The starting design was a nanobody modelled against a largely helical patch of a NurA domain-containing protein from Thermoprotei.

Target sequence: MGEHIKVDEIKKFLEEKIQELKKEKEVLELILSLLESGMIGPHSPIKAEPRPGEKIVPLRSSDGTLLAEMYVGKTEMRIVPFTELSVDVPPFRQFFIARVLEGIKKKDLDRIERGQLDPSKAFDYEIIVDRKIIKEIRLKNIFDERRRMDIKSSIKWTLEKMFEKTKKKRSSLRS

Starting nanobody: QVQLVESGGGLVQPGRSLRLSCAASGYISSLGLMAWYRQAPGKQRELVASIAGEDYTDYADSVKGRFTISRDNGKNTVYLQMNSLKPEDTAVYYCNVYDTGYWGQGTQVTVSS

Residues are numbered sequentially along each chain, without an antibody numbering scheme. All structures and binding outcomes here were computed, and none was measured.

The binder gathered around the target's W157, which met L33 from CDR1, S50, A52 and Y56 from CDR2, and Y98 from CDR3. L33 and A52 also lay against the target's F95. Farther out, the binder's Y27 rested on R146 and L31 on V100, while its D58, D61 and D99 formed salt bridges with K161, K168 and K156, respectively. Each step made replacements in the incumbent, the best design up to that point.

The first step was L31V/Y56V/Y98Q, which was predicted to weaken binding. The old side chains had touched the target's V100, P91, K156, W157 and E160, and the variant had no reliable pose. Shrinking a leucine and removing two aromatic rings may have cost too much contact surface, though no single replacement could be blamed.

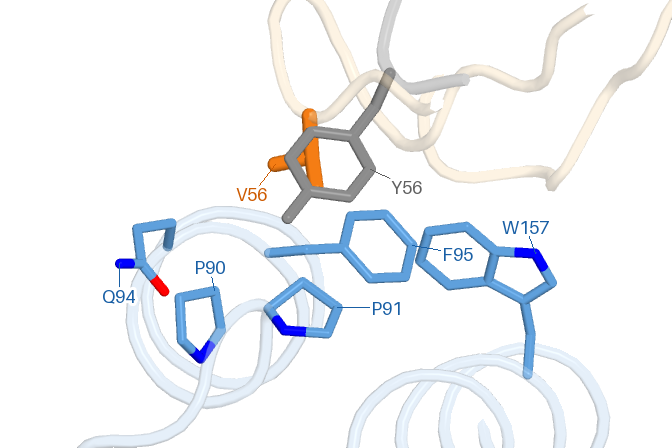
Y56V near the target's P91, F95 and W157, with the old side chain in gray, the new one in orange and target residues in blue. Each close-up shows one of several predicted models, with close polar atoms joined by dashes; some don't hold up in repeat predictions, and the text doesn't count them.

Next came G32A in CDR1, which helped predicted binding and became the incumbent. Neither glycine nor alanine made steady contact with the target. Elsewhere, the binder's Y56 gained packing on the target's F95, D58 lost its unfavorable closeness to E164, and D61 lost its bridge to K168. Alanine restricts the backbone more than glycine, so it may have steadied the loop.

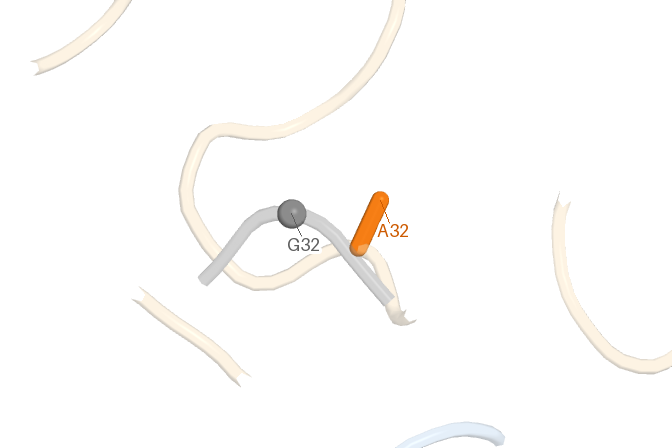
G32A, with no target residue close enough to be drawn.

Relative to that incumbent, Y98W/D99T was expected to bind far worse. In CDR3, Y98 had packed on the target's W157 and hydrogen-bonded to E160, while D99 had paired with K156. No dependable pose emerged. Threonine cannot form a salt bridge and tryptophan needs more room, so either could have mattered.

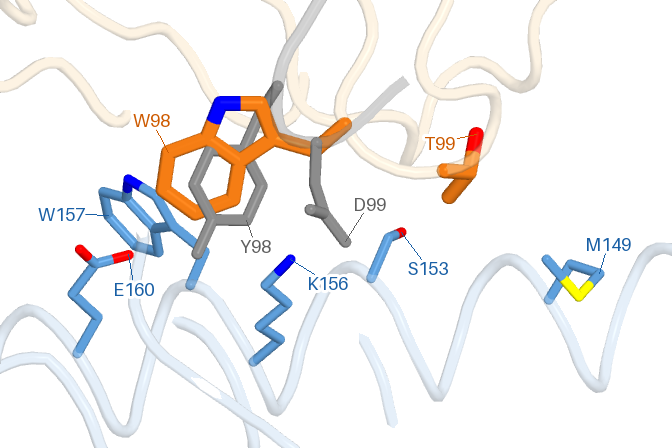
Y98W/D99T beside the target's S153, K156, W157 and E160.

With Y27T/S50G/D99K, computed binding came out far weaker, and the pose was again uncertain. The binder's Y27 had leaned on the target's R146, while S50 had no steady contact in this incumbent. D99K put a positive charge where an acid had met the target's K156, making repulsion a plausible contributor.

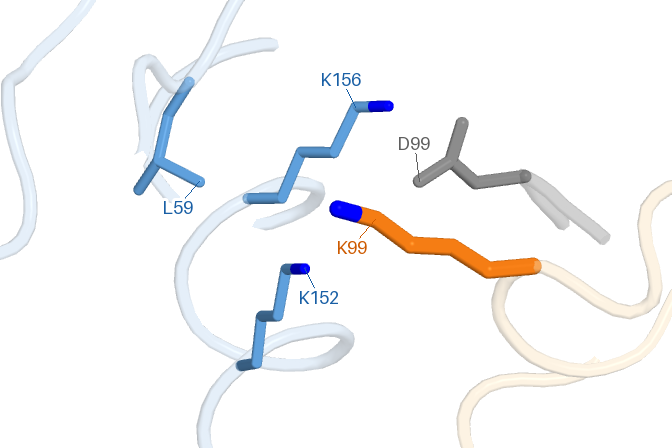
D99K near the target's K152 and K156.

Modelling suggested that L33I/G53L brought a large gain in affinity, and both replacements were carried forward. In CDR2, G53 had only grazed the target's F95, whereas leucine packed against both F95 and R99. I33 kept the contact with W157 but gave up those with F95 and S153.

The neighbors adjusted too. The binder's S50 hydrogen-bonded to W157, E54 bridged to the target's R99, and Y56 left P91 and W157 while gaining a hydrogen bond to the backbone of Q94. Leucine suits an aromatic ring and an arginine's carbon stem, but the gain belonged to the pair of replacements.

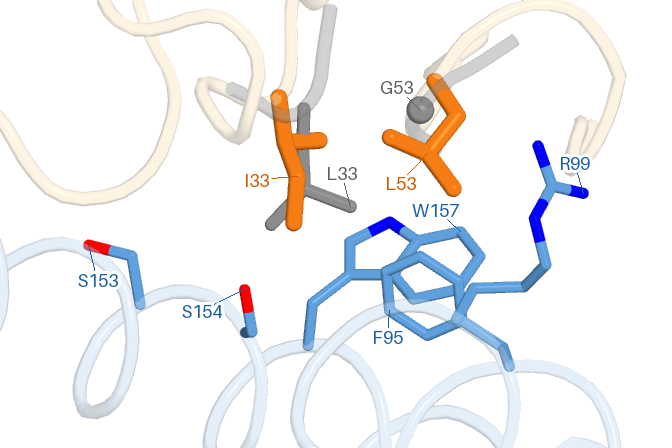
L33I/G53L among the target's F95, R99, S153 and W157.

Y98Q, tried alone, was predicted to make binding far weaker. Tyrosine had packed on the target's W157 and hydrogen-bonded to E160, but glutamine only brushed S153 and W157. The binder's I33 picked up S153, while salt bridges from E54 to the target's R99 and from D99 to K152 disappeared. A flexible amide was apparently a poor substitute for a broad ring.

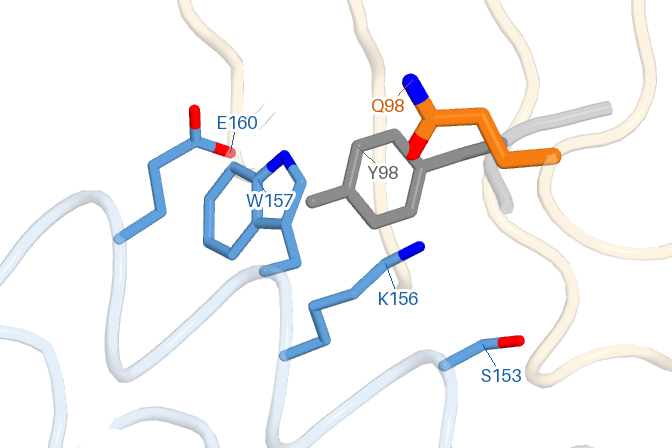
Y98Q near the target's S153, K156, W157 and E160.

The following step, Y98V, hurt predicted binding badly. Valine made only glancing contact with the target's S153, leaving W157 and E160 behind, and the binder's D99 lost its bridge to K152. Hydrophobicity alone did not seem enough in a side chain this short.

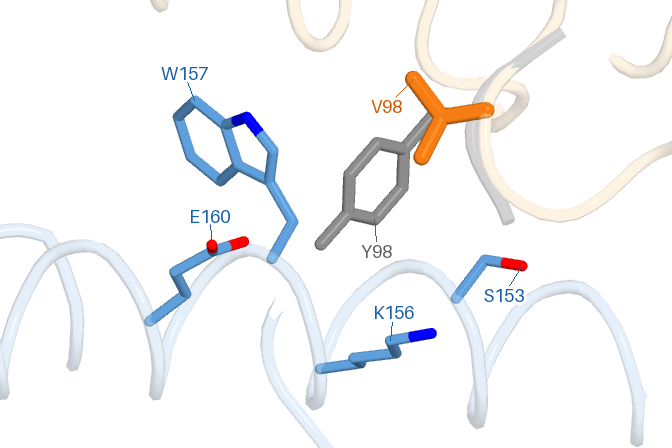
Y98V with the target's S153, K156, W157 and E160.

Compared with the incumbent, Y98E was expected to bind far worse. Glutamate scarcely reached the target's S153 and kept neither of tyrosine's contacts, and the changes elsewhere matched those seen with glutamine. An acid near the target's E160 might be unwelcome, but the missing ring was what all three single replacements shared.

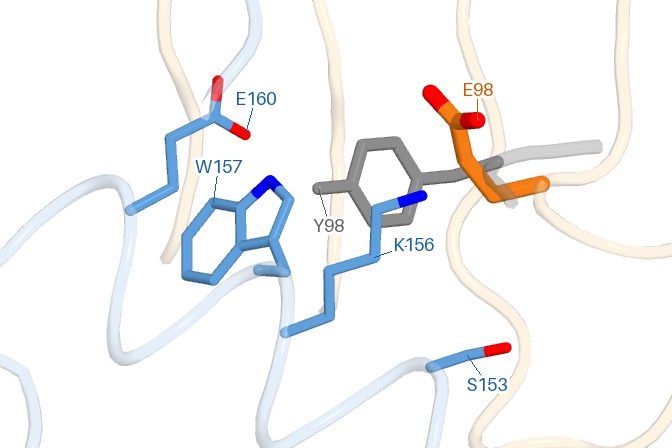
Y98E facing the target's S153, K156, W157 and E160.

With S29R/Y98F, modelled binding came out far weaker. In CDR1, arginine exchanged serine's hydrogen bond to the target's D150 for a salt bridge, and packed on R146 and D150. F98 lay against K156 and W157 but had no hydroxyl for E160. The binder's L31 also lost the target's I104, and D55 lost its bridge to the target's R99. These trades did not clearly explain so large a drop, or show which replacement caused it.

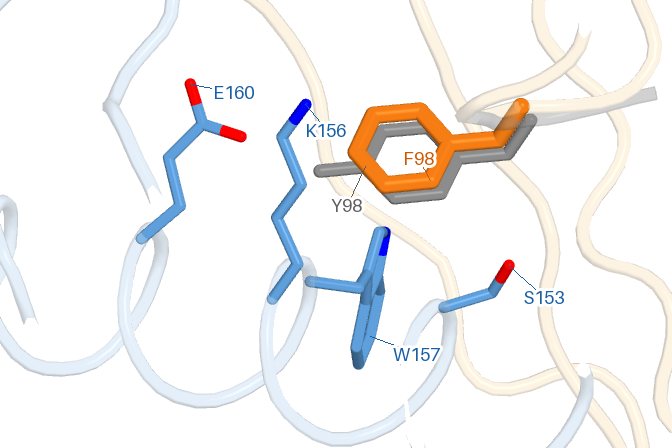
Y98F alongside the target's S153, K156, W157 and E160.

Upon I33Y/L53I/E54W, the modelled binder lost much of its affinity and could not be placed with confidence. The original residues had packed on the target's W157 and F95, and both packed on and bridged to its R99. Two bulky rings and a differently branched side chain may have crowded this region while removing a useful charge.

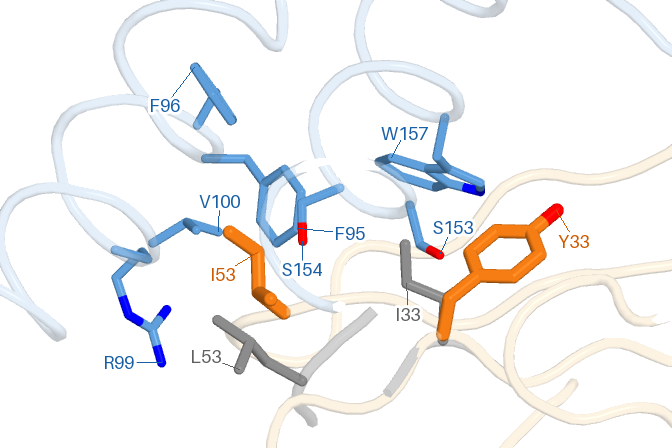
I33Y/L53I, laid onto the earlier design's pose, near the target's F95, R99 and W157.

S30P/L53G/Y56I was predicted to leave binding about the same, so the incumbent stayed. Proline dropped serine's faint contact with the target's K107, and G53 only skimmed F95 and R99. I56 gave up tyrosine's contacts with Q94 and R99 but packed on F95 and W157. The binder's I33 also reached F95, and D58 gained a bridge to the target's K165. These gains may have offset the losses, suggesting more than one way to cover F95.

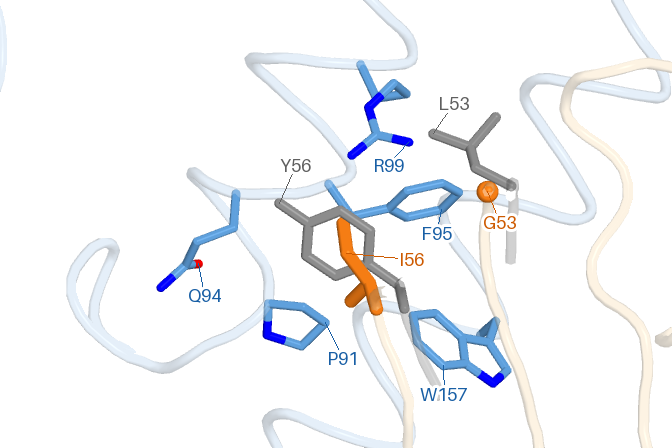
Y56I/L53G around the target's Q94, F95, R99 and W157.

Then came S30P/Y56G, which hurt predicted binding. P30 again had no steady contact. Glycine lost tyrosine's packing on the target's Q94, F95 and R99, along with the backbone hydrogen bond, and kept only a slight touch on W157. Since the previous step had tolerated proline, the emptied position 56 was the likelier cause.

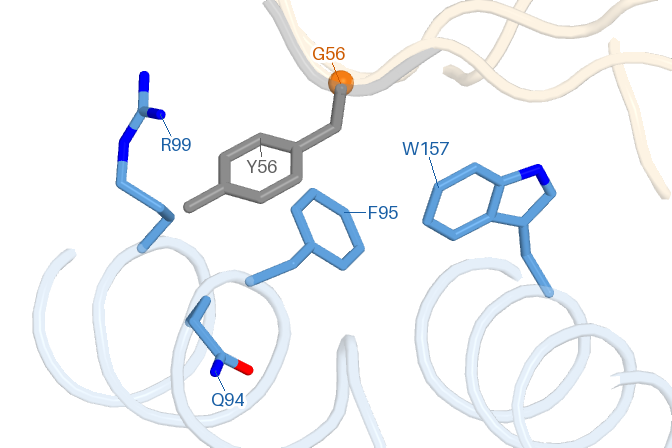
Y56G near the target's Q94, F95, R99 and W157.

Against the incumbent, D58S was expected to bind about the same and was not kept. This CDR2 aspartate had bridged to the target's K161 while sitting close to the like-charged E164. Serine still packed on K161 and hydrogen-bonded to it, and the binder's Y56 regained W157. Losing an attraction and a repulsion together may have evened out.

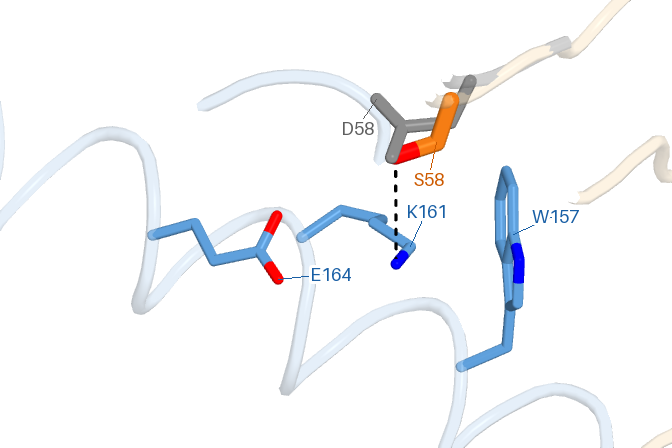
D58S beside the target's W157, K161 and E164.

With Y27D/Y98W, computed binding came out weaker. D27 traded packing on the target's R146 for a salt bridge. W98 covered S153, K156 and W157, without tyrosine's hydrogen bond to E160. The new contacts looked reasonable and did not explain the decline, although an exposed salt bridge often repays little of the cost of shedding water.

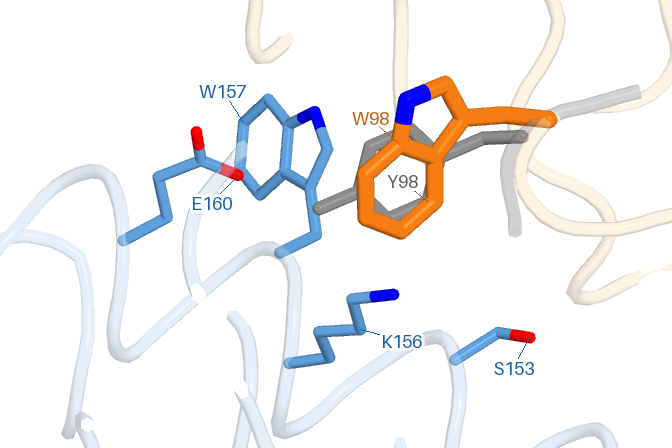
Y98W against the target's S153, K156, W157 and E160.

Modelling suggested a large loss of affinity for Y27H/Y56K/D99T, with no trustworthy pose. The binder's Y27 had packed on the target's R146, and Y56 on Q94, F95 and R99. Its D99 had bridged to both K152 and K156 and hydrogen-bonded to S153. Removing that acid and placing a lysine near the target's R99 could both have fitted poorly with this positively charged surface.

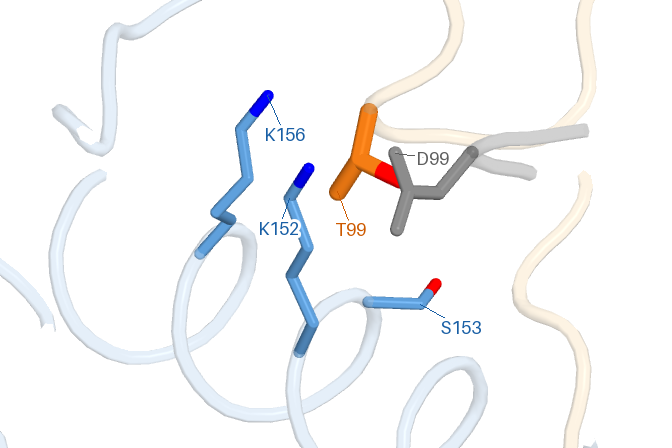
D99T near the target's K152, S153 and K156.

D55S/Y56F/Y98F was predicted to strengthen binding and became the incumbent. S55 gave up aspartate's bridge to the target's R99, and the binder's L31 lost I104. F56 lost the hydrogen bond to Q94 but kept packing on Q94, F95 and R99 and added W157. F98 lost the hydrogen bond to E160 but packed on K156 as well as W157. Ring packing seemed to matter more than either hydroxyl, though none of the three replacements was tested alone. The result also cast suspicion on S29R in the earlier Y98F pairing.

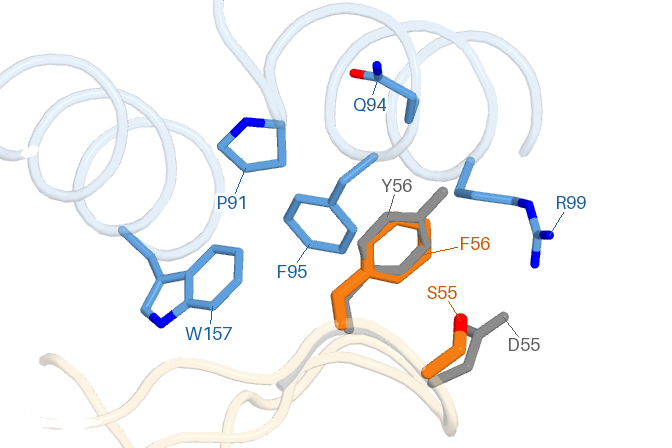
Y56F/D55S near the target's Q94, F95, R99 and W157.

That design was the best overall, carrying G32A/L33I/G53L/D55S/Y56F/Y98F. It had a confidently modelled interface and was predicted to bind far better than the start.

Final nanobody: QVQLVESGGGLVQPGRSLRLSCAASGYISSLAIMAWYRQAPGKQRELVASIALESFTDYADSVKGRFTISRDNGKNTVYLQMNSLKPEDTAVYYCNVFDTGYWGQGTQVTVSS

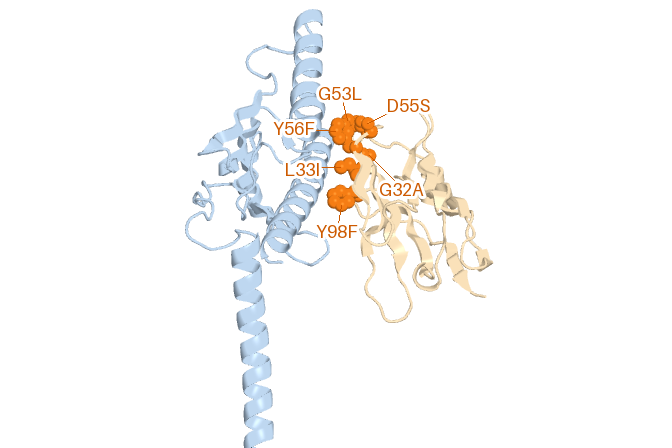
The whole final complex, with the target in pale blue, the binder in pale orange and side chains that differ from the start as orange spheres.

The predictions favor a binder that covers the target's F95 and W157 with nonpolar side chains. I33, A52, L53, F56 and F98 did that job here, with S50 hydrogen-bonding to W157. Position 98 had the clearest preference, for tyrosine or phenylalanine over glutamine, valine or glutamate. Position 56 appeared to want hydrophobic bulk, and alanine was favored over glycine at 32.

Around that core, the predictions favor keeping the binder's D99 against the target's K152 and K156, Y27 against R146 and S29 beside D150, although these positions were only changed in combinations. Position 58 accepted either aspartate or serine. The changes to avoid are removing the ring at 98 and, less certainly, emptying 56, losing the acid at 99 or crowding 33 and 54 with large rings. Variants that added salt bridges showed no predicted gain unless they also brought close packing around F95 and W157.